The starting design is a nanobody directed at nitrate reductase from Hyphomicrobiales, and it sits across a set of strands and their neighboring loops. Its residues are numbered sequentially along the chain, without an antibody numbering scheme. All structures here are modeled, so every effect on binding is a prediction and none is a measurement.

Target, possibly a single domain of the enzyme: MTAFINPLKPRSRGIPQKIAEIKGWVRTAFALEEGVAISLSELTCRDEGCPDVETVIGLLREGHPIEVHRLHMPLTEVSEADVRKLAAGS

Starting design: EVQLQASGGGLVQAGGSLRLSCAASRSIEGLIAIGWYRQAPGKQRELVASIFINDDKLYPDSVKGRFAISRDNAENTVYLQMNSLKPEDTAVYYCNTIDFSDRQFWGQGTQVTVSS

A model of the two together, with the target as the first chain:
């Protein structure tokens, strides 16, 4: 009898945990209602004079146009203070 | 600068489906976000679907499960599949883009009319 091999294994990475943290901070700092969808991505800047990585936060709030907020840092460097500052400046 | 043209509207009975197209004058690969909006007479324009550069797709509750946004980068076109249409979906539908410089561009609209 051959042993059963599970072809799927969970992968634990710091990035998924960091994404969840950032989304939580965004929800609190922007005072988002429950269920408001948040898109979080890391973007290599292609514009002239912008050689660095950016974190892009997309929000869909009822009654609002598409909201895009950018932090000039990679996901792993985003702090709660960065998110609060972003929300206060918007 | 991006020029946008929405098309695919028409008259459809309640419960039916339509697919809208938004053709862009240049590559959509350089756009942070693309959205579909609608405006009924006497009402404010409202967002009904958005797709972000990472392919995340966001919808308000009023259309979630009925509308689906997608894109075809090779054709520089974004689509809105609208299913289970209701008379309250009657509106002019517009597409909008946001580029890397946070500039917004709007297309001309296409009329969708849903009869009961």
């Amino acid at each position: 009898m051959t042993a059963f091999i599970n072809p799927l294994k969970p992968r634990s990475r710091g990035i998924p945990q960091k994404i969840a943290e950032i989304k939580g901070w965004v929800r609190t700092a922007f005072a988002l209602e429950e269920g408001v969808a948040i898109s979080l991505s890391e973007l290599t800047c292609r514009d002239e004079g912008c050689p660095d990585v950016e974190t892009v936060i997309g929000l869909l709030r009822e009654g609002h146009p598409i909201e895009v907020h950018r932090l000039h840092m990679p996901l792993t460097e985003v702090s709660e203070a960065d998110v609060r500052k972003l929300a206060a400046g918007s | 600068e991006v020029q946008l043209q929405a098309s695919g509207g028409g008259l459809v009975q309640a419960g039916g489906s339509l697919r809208l197209s938004c053709a862009a004058s240049r590559s959509i690969e350089g756009l942070i976000a693309i959205g579909w909006y609608r405006q009924a007479p006497g009402k404010q324009r409202e967002l009904v679907a958005s797709i972000f550069i990472n392919d995340d797709k966001l919808y308000p509750d009023s259309v979630k499960g009925r509308f689906a946004i997608s894109r075809d980068n090779a054709e520089n076109t974004v689509y809105l599949q609208m299913n289970s249409l209701k008379p309250e979906d009657t509106a002019v539908y517009y597409c909008n883009t946001i580029d890397f410089s946070d500039r917004q561009f709007w297309g001309q609209g296409t009329q969708v009319t849903v009869s009961s």

The binder's Ala33, Tyr37, Leu47, Ser50, Phe52 and Ile98 gather around target Ile66. In CDR2, Asn54 and Asp56 hydrogen-bond to target Ser39, while in CDR3, Phe100 rests against target Leu43 and Arg46. Each variant is compared with the template, the best design up to that point.

Does changing leucine 31 to phenylalanine and phenylalanine 100 to isoleucine improve, impair or maintain binding? It likely improves it, and this variant becomes the template. Position 31 in CDR1 has no steady contact before or after. Ile100 keeps the backbone hydrogen bond to target Arg70 but loses the ring's contacts with Leu43 and Arg46. The contacts do not explain the gain, and neither replacement can be credited alone.

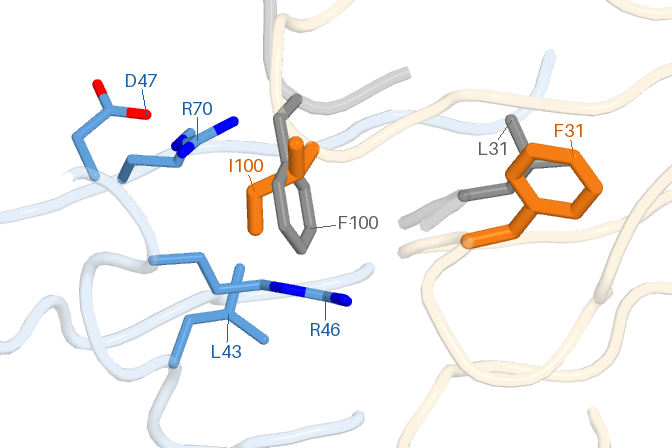
Phenylalanine 100 to isoleucine and leucine 31 to phenylalanine, with old side chains gray, new ones orange, and target Leu43, Arg46, Asp47 and Arg70 blue. These views use one predicted model apiece and draw its polar contacts as dashes; the discussion ignores those that don't recur across predictions.

If glycine 30 went to proline and alanine 33 to valine, both in CDR1, would the binder be stronger or weaker? Weaker, by prediction. Pro30 only grazes target Leu8. Val33 meets target Ile66 as alanine did, but the binder's Tyr37 and Ile98 stop packing against it. The branched valine may crowd them, or proline may distort the loop.

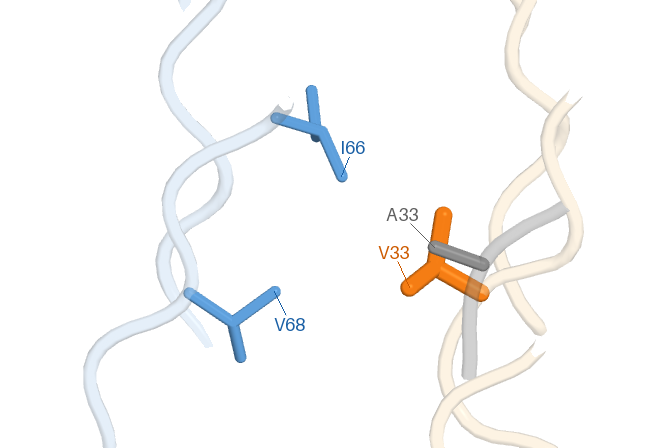
Alanine 33 to valine, with target Ile66 and Val68.

Would you keep or drop the variant taking tyrosine 59 to glycine? Drop it; predicted binding suffers. Either residue merely brushes target Leu60, yet the binder's Pro60 loses its packing there and Tyr37 loses its packing on target Ile66. The tyrosine probably braces this end of CDR2, which flexible glycine cannot do.

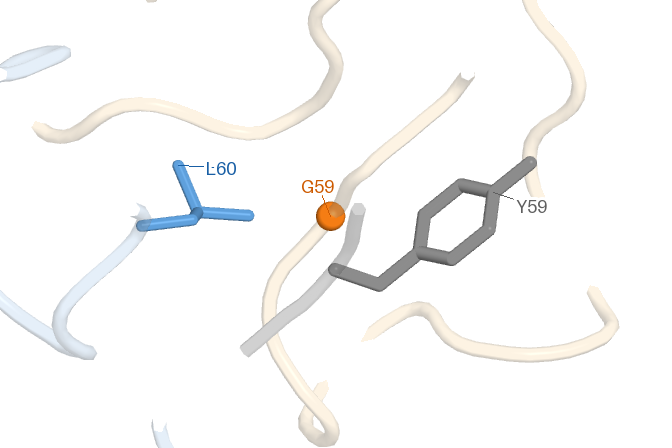
Tyrosine 59 to glycine, with target Leu60.

Would you expect isoleucine 32 to lysine, with isoleucine 53 to serine, to loosen the binder's hold? Yes, the predicted hold is far looser, with no reliable placement on the target. Both isoleucines lie against target Leu43, and Ile32 also reaches Val68. A charge and a small hydroxyl presumably cover this hydrophobic patch poorly.

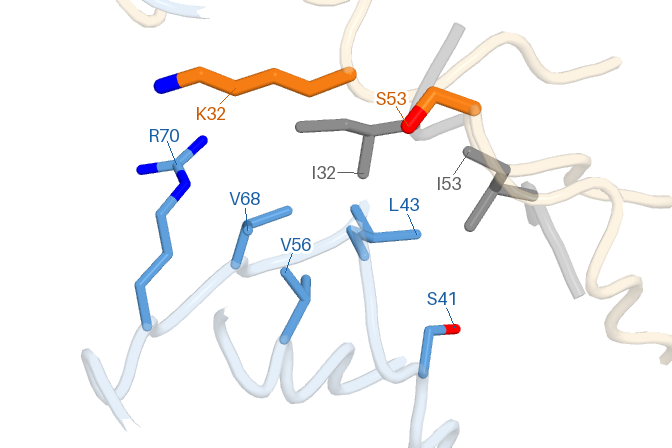
Isoleucine 32 to lysine and isoleucine 53 to serine, with target Ser41, Leu43, Val56, Val68 and Arg70.

Is asparagine 54 to lysine a neutral change? No, it is predicted to be severely detrimental, leaving the binding position uncertain. Asn54 hydrogen-bonds to target Ser39 and the Leu40 backbone while resting on Ser41. Lysine is probably too long to reproduce that arrangement, and it cannot accept a hydrogen bond.

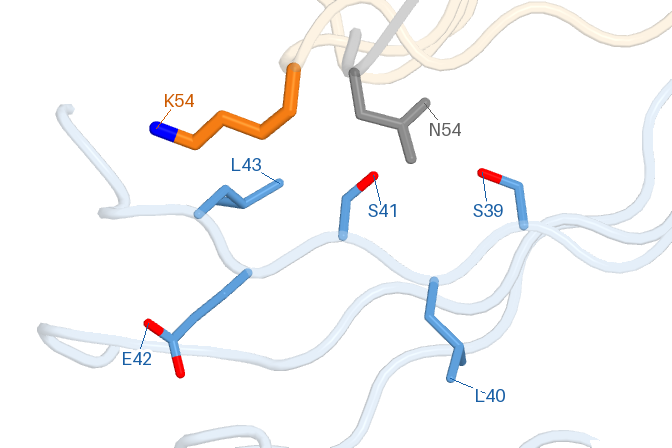
Asparagine 54 to lysine, with target Ser39 through Leu43.

What is your estimate for phenylalanine 52 to leucine with leucine 58 to lysine? The pair likely impairs binding greatly, and no trustworthy complex emerges. In the template, Phe52 spreads over target Ser39, Gly58 and Ile66, and binder Leu58 covers target Ala37 and Leu60. Losing the flat ring, putting a charge on a nonpolar surface, or both could be responsible.

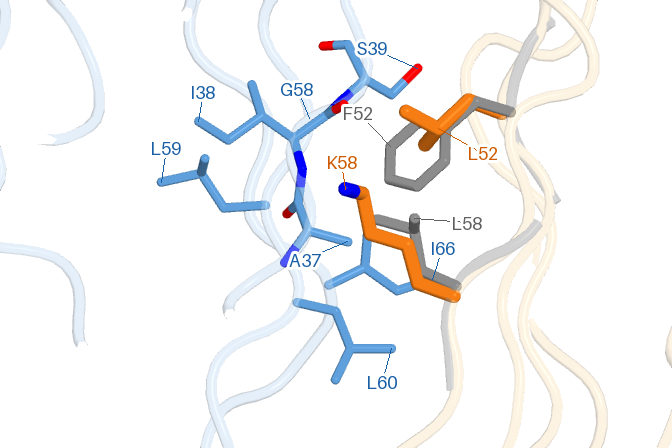
Leucine 58 to lysine and phenylalanine 52 to leucine, overlaid on the template's pose, with target Ala37, Ser39, Gly58, Leu60 and Ile66.

Would asparagine 54 to valine give a stronger or weaker binder? A much weaker one in the model, again without a settled position. Valine is compact, but its side chain cannot hydrogen-bond to target Ser39 or the Leu40 backbone. Taken with the lysine result, this suggests that the site needs both short reach and polarity.

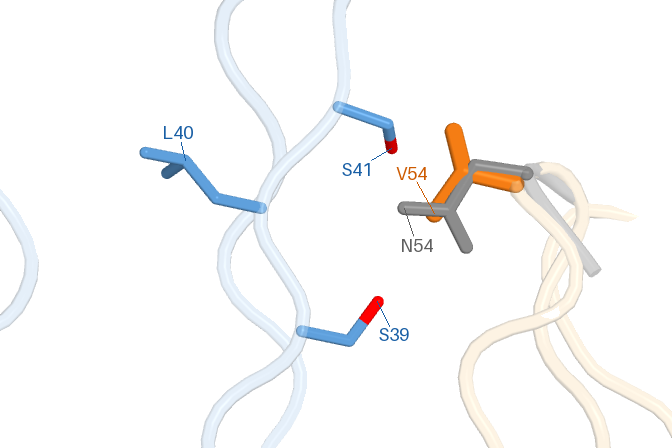
Asparagine 54 to valine, overlaid on the template's pose, with target Ser39, Leu40 and Ser41.

Would you keep or drop aspartate 56 to threonine? Drop it; computed binding falls sharply. Threonine still touches target Ser39 but loses aspartate's hydrogen bond to it, and binder Tyr37 no longer packs against target Ile66. A carboxylate seems to meet the serine hydroxyl in a way that threonine cannot.

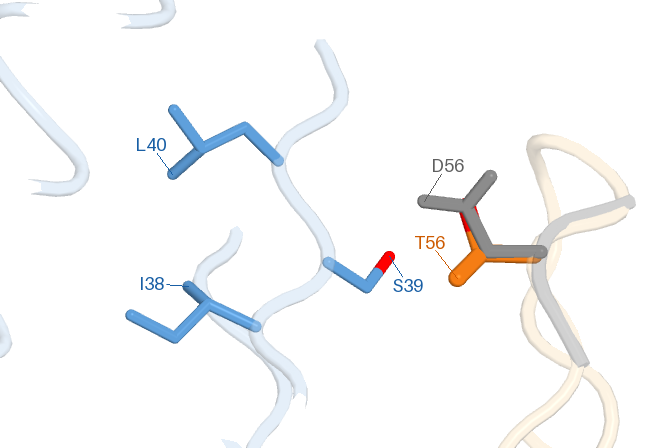
Aspartate 56 to threonine, with target Ile38, Ser39 and Leu40.

Would phenylalanine 52 to glutamine, with asparagine 54 to tryptophan, loosen the hold? Yes, drastically by prediction, and the binder has no dependable pose. The pair removes both the ring over target Gly58 and the amide that bonds to Ser39 and Leu40. Bulky tryptophan probably fits poorly here, though the two effects cannot be separated.

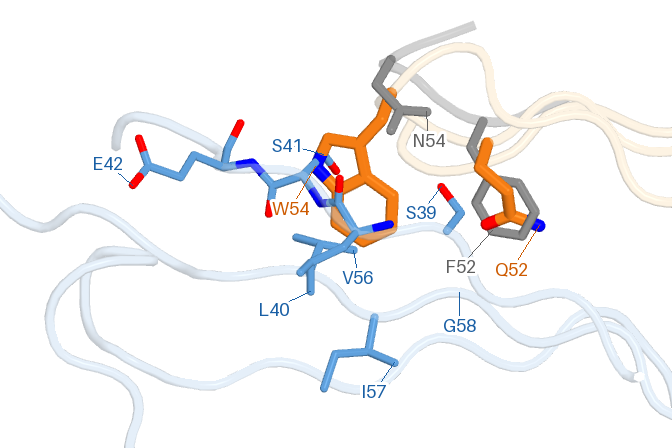
Phenylalanine 52 to glutamine and asparagine 54 to tryptophan, overlaid on the template's pose, with target Ser39 through Glu42 and Val56 through Gly58.

Is leucine 58 to tyrosine, with aspartate 102 to phenylalanine, neutral for binding? No, it is predicted to be beneficial, and this variant becomes the template. Tyr58 stays on target Leu60, trades Ala37 for Arg61, and hydrogen-bonds to the Glu62 backbone. In CDR3, position 102 gives up a salt bridge with target Arg70 to lay a ring against Val56, Val68, His69 and Arg70. Binder Ile98 gains contact with Val68, while Ile32, Tyr37 and Leu47 lose some packing. The added aromatic coverage plausibly outweighs the losses, although neither ring is tested alone.

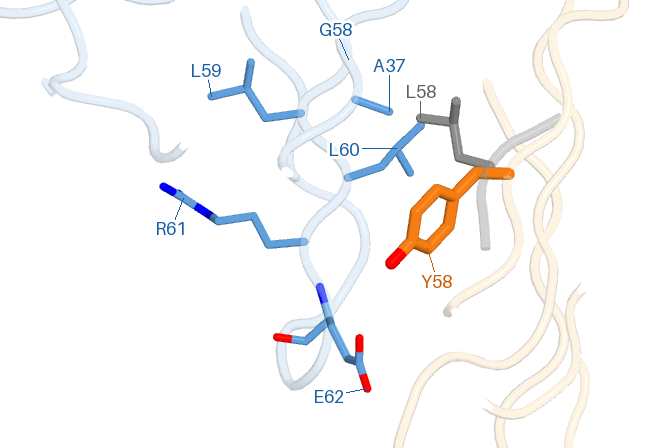
Leucine 58 to tyrosine, with target Ala37, Leu60, Arg61 and Glu62.

Do serine 50 to phenylalanine and phenylalanine 102 to serine improve, impair or maintain binding? They likely impair it substantially. Ser102 hydrogen-bonds to target Arg70 but abandons the ring's broad packing. Phe50, in CDR2, meets target Ile66 just as serine did, while binder Ala33 loses that contact and Asp56 stops packing on target Ser39. Crowding at one site may compound lost coverage at the other.

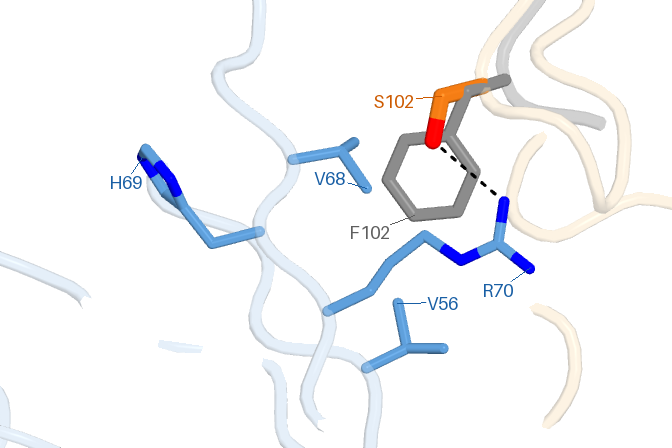
Phenylalanine 102 to serine, with target Val56, Val68, His69 and Arg70.

With phenylalanine 52 to methionine and tyrosine 58 to aspartate, is the binder stronger or weaker? Far weaker in the prediction, and it shifts on the target. Phe52 now covers target Ser39, Gly58 and Val68, whereas methionine hardly reaches Ser39. Asp58 retains target Leu60 but loses Arg61 and the bond to Glu62. The rings appear to help fix the binder's orientation.

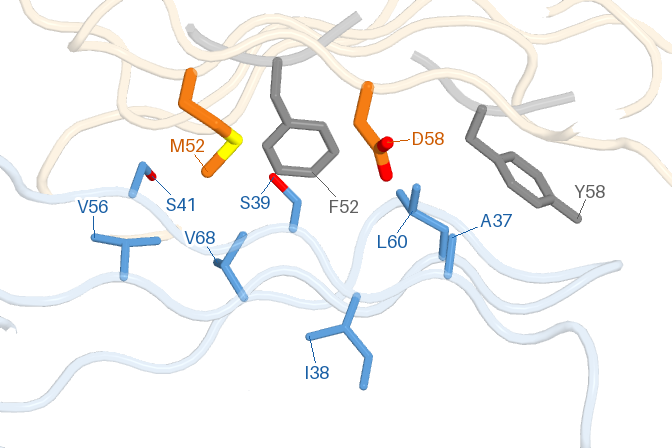
Phenylalanine 52 to methionine and tyrosine 58 to aspartate, with target Ala37, Ser39, Leu60 and Val68.

Would you keep or drop alanine 33 to proline? Keep it; predicted binding improves, making this the template. Proline holds on to target Ile66 and adds Val68, though binder Ile98 leaves Ile66. Its compact ring may fill this space and steady CDR1 in a way that the earlier valine, accompanied by Pro30, does not.

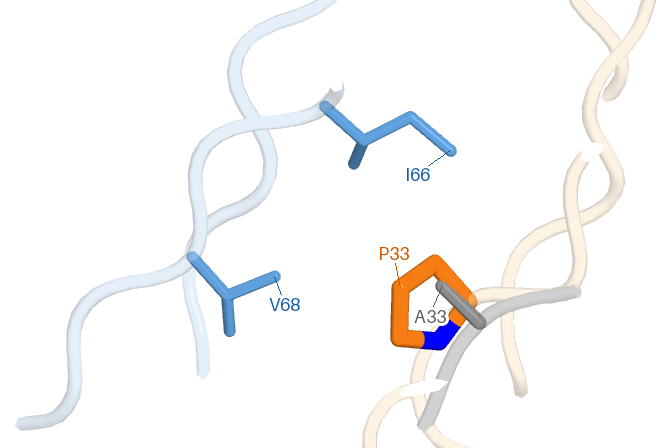
Alanine 33 to proline, with target Ile66 and Val68.

Would you expect glycine 30 to aspartate to loosen the hold? No, the predicted hold is about the same, and the template stands. Neither residue has a lasting contact with the target, so the new charge probably just faces solvent.

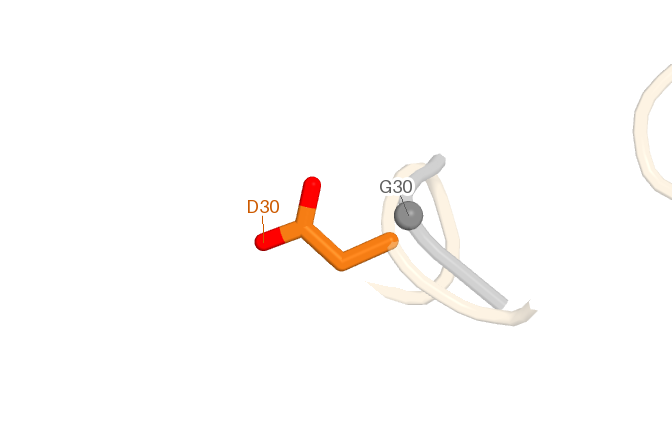
Glycine 30 to aspartate, with no target residue close enough to draw.

Is isoleucine 28 to leucine, with isoleucine 34 to methionine, neutral? No, it is predicted to be detrimental. Position 28 has no steady contact either way, and Met34 loses isoleucine's faint touch on target Ile66. Binder Pro33 loses target Val68, and Phe52 moves from target Leu40 and Ser41 toward Leu60, Ile66 and Val68. These CDR1 replacements seem to act indirectly, by repositioning the residues that do touch.

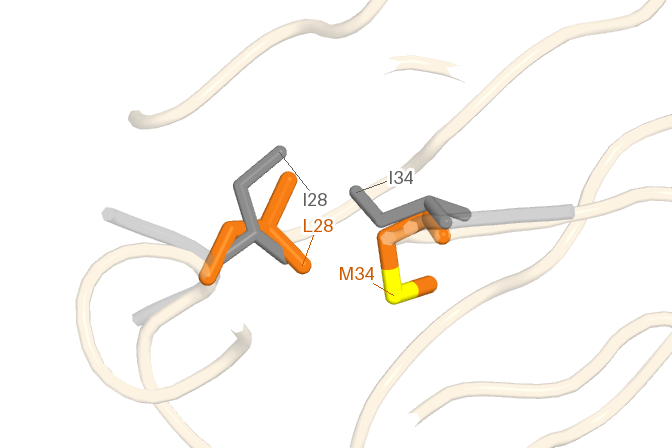
Isoleucine 34 to methionine and isoleucine 28 to leucine, with no target residue close enough to draw.

How would you estimate glycine 30 to aspartate combined with isoleucine 34 to methionine? It likely impairs binding. Asp30 again makes no steady contact, and Met34 again loses the light touch on target Ile66. Because Asp30 alone is neutral, methionine is the probable cause, perhaps by disturbing the support beneath CDR1.

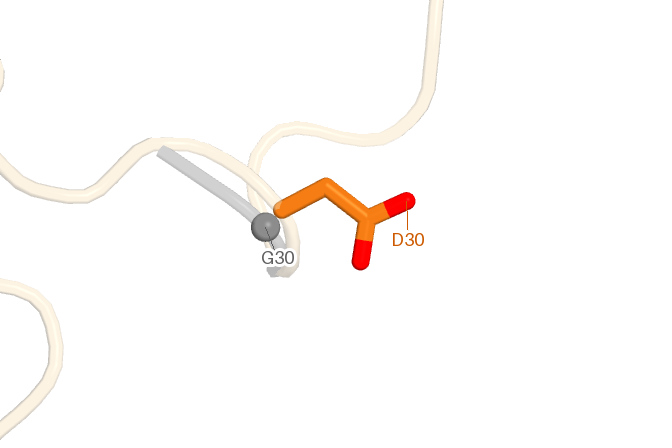
Glycine 30 to aspartate, with no target residue close enough to draw.

The best design overall carries Phe31, Pro33, Tyr58, Ile100 and Phe102. It is predicted to bind far better than the starting design, with a confidently modeled interface.

Final design: EVQLQASGGGLVQAGGSLRLSCAASRSIEGFIPIGWYRQAPGKQRELVASIFINDDKYYPDSVKGRFAISRDNAENTVYLQMNSLKPEDTAVYYCNTIDISFRQFWGQGTQVTVSS

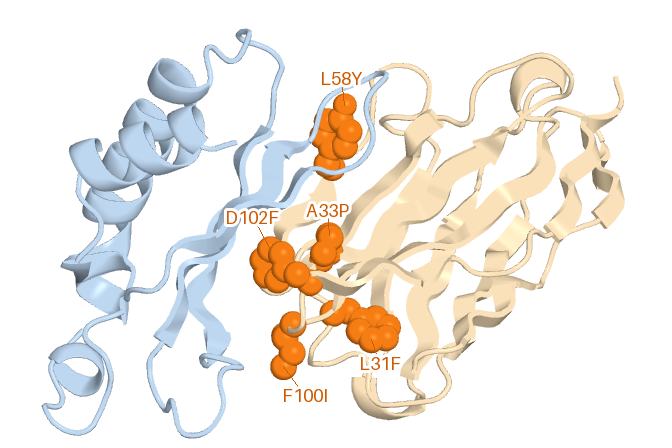
The whole final complex, with the target pale blue, the binder pale orange, and side chains that differ from the start as orange spheres.

The predictions favor a binder that covers this target's strands with nonpolar side chains. In the final model, Ile32 lies on target Leu43 and Val56, compact Pro33 on Ile66 and Val68, and Ile100 on Leu43 and Arg46. Aromatic rings suit three positions: Phe52 across target Ser39 to Ser41 and Val56 to Gly58, Tyr58 over Leu60 with a hydrogen bond to the Glu62 backbone, and Phe102 over Val56, Val68, His69 and Arg70. Along the target's Ser39 and Leu40, the predictions favor short polar partners, specifically Asn54 and Asp56.

They argue against replacing those two residues, or the binder's Tyr59 and Ile34, which appear to support the interface. Variants with a charge at binder position 32 or 58, a nonaromatic residue at 52, or a bulky ring at 50 also fare poorly, though each of those replacements is seen only alongside another.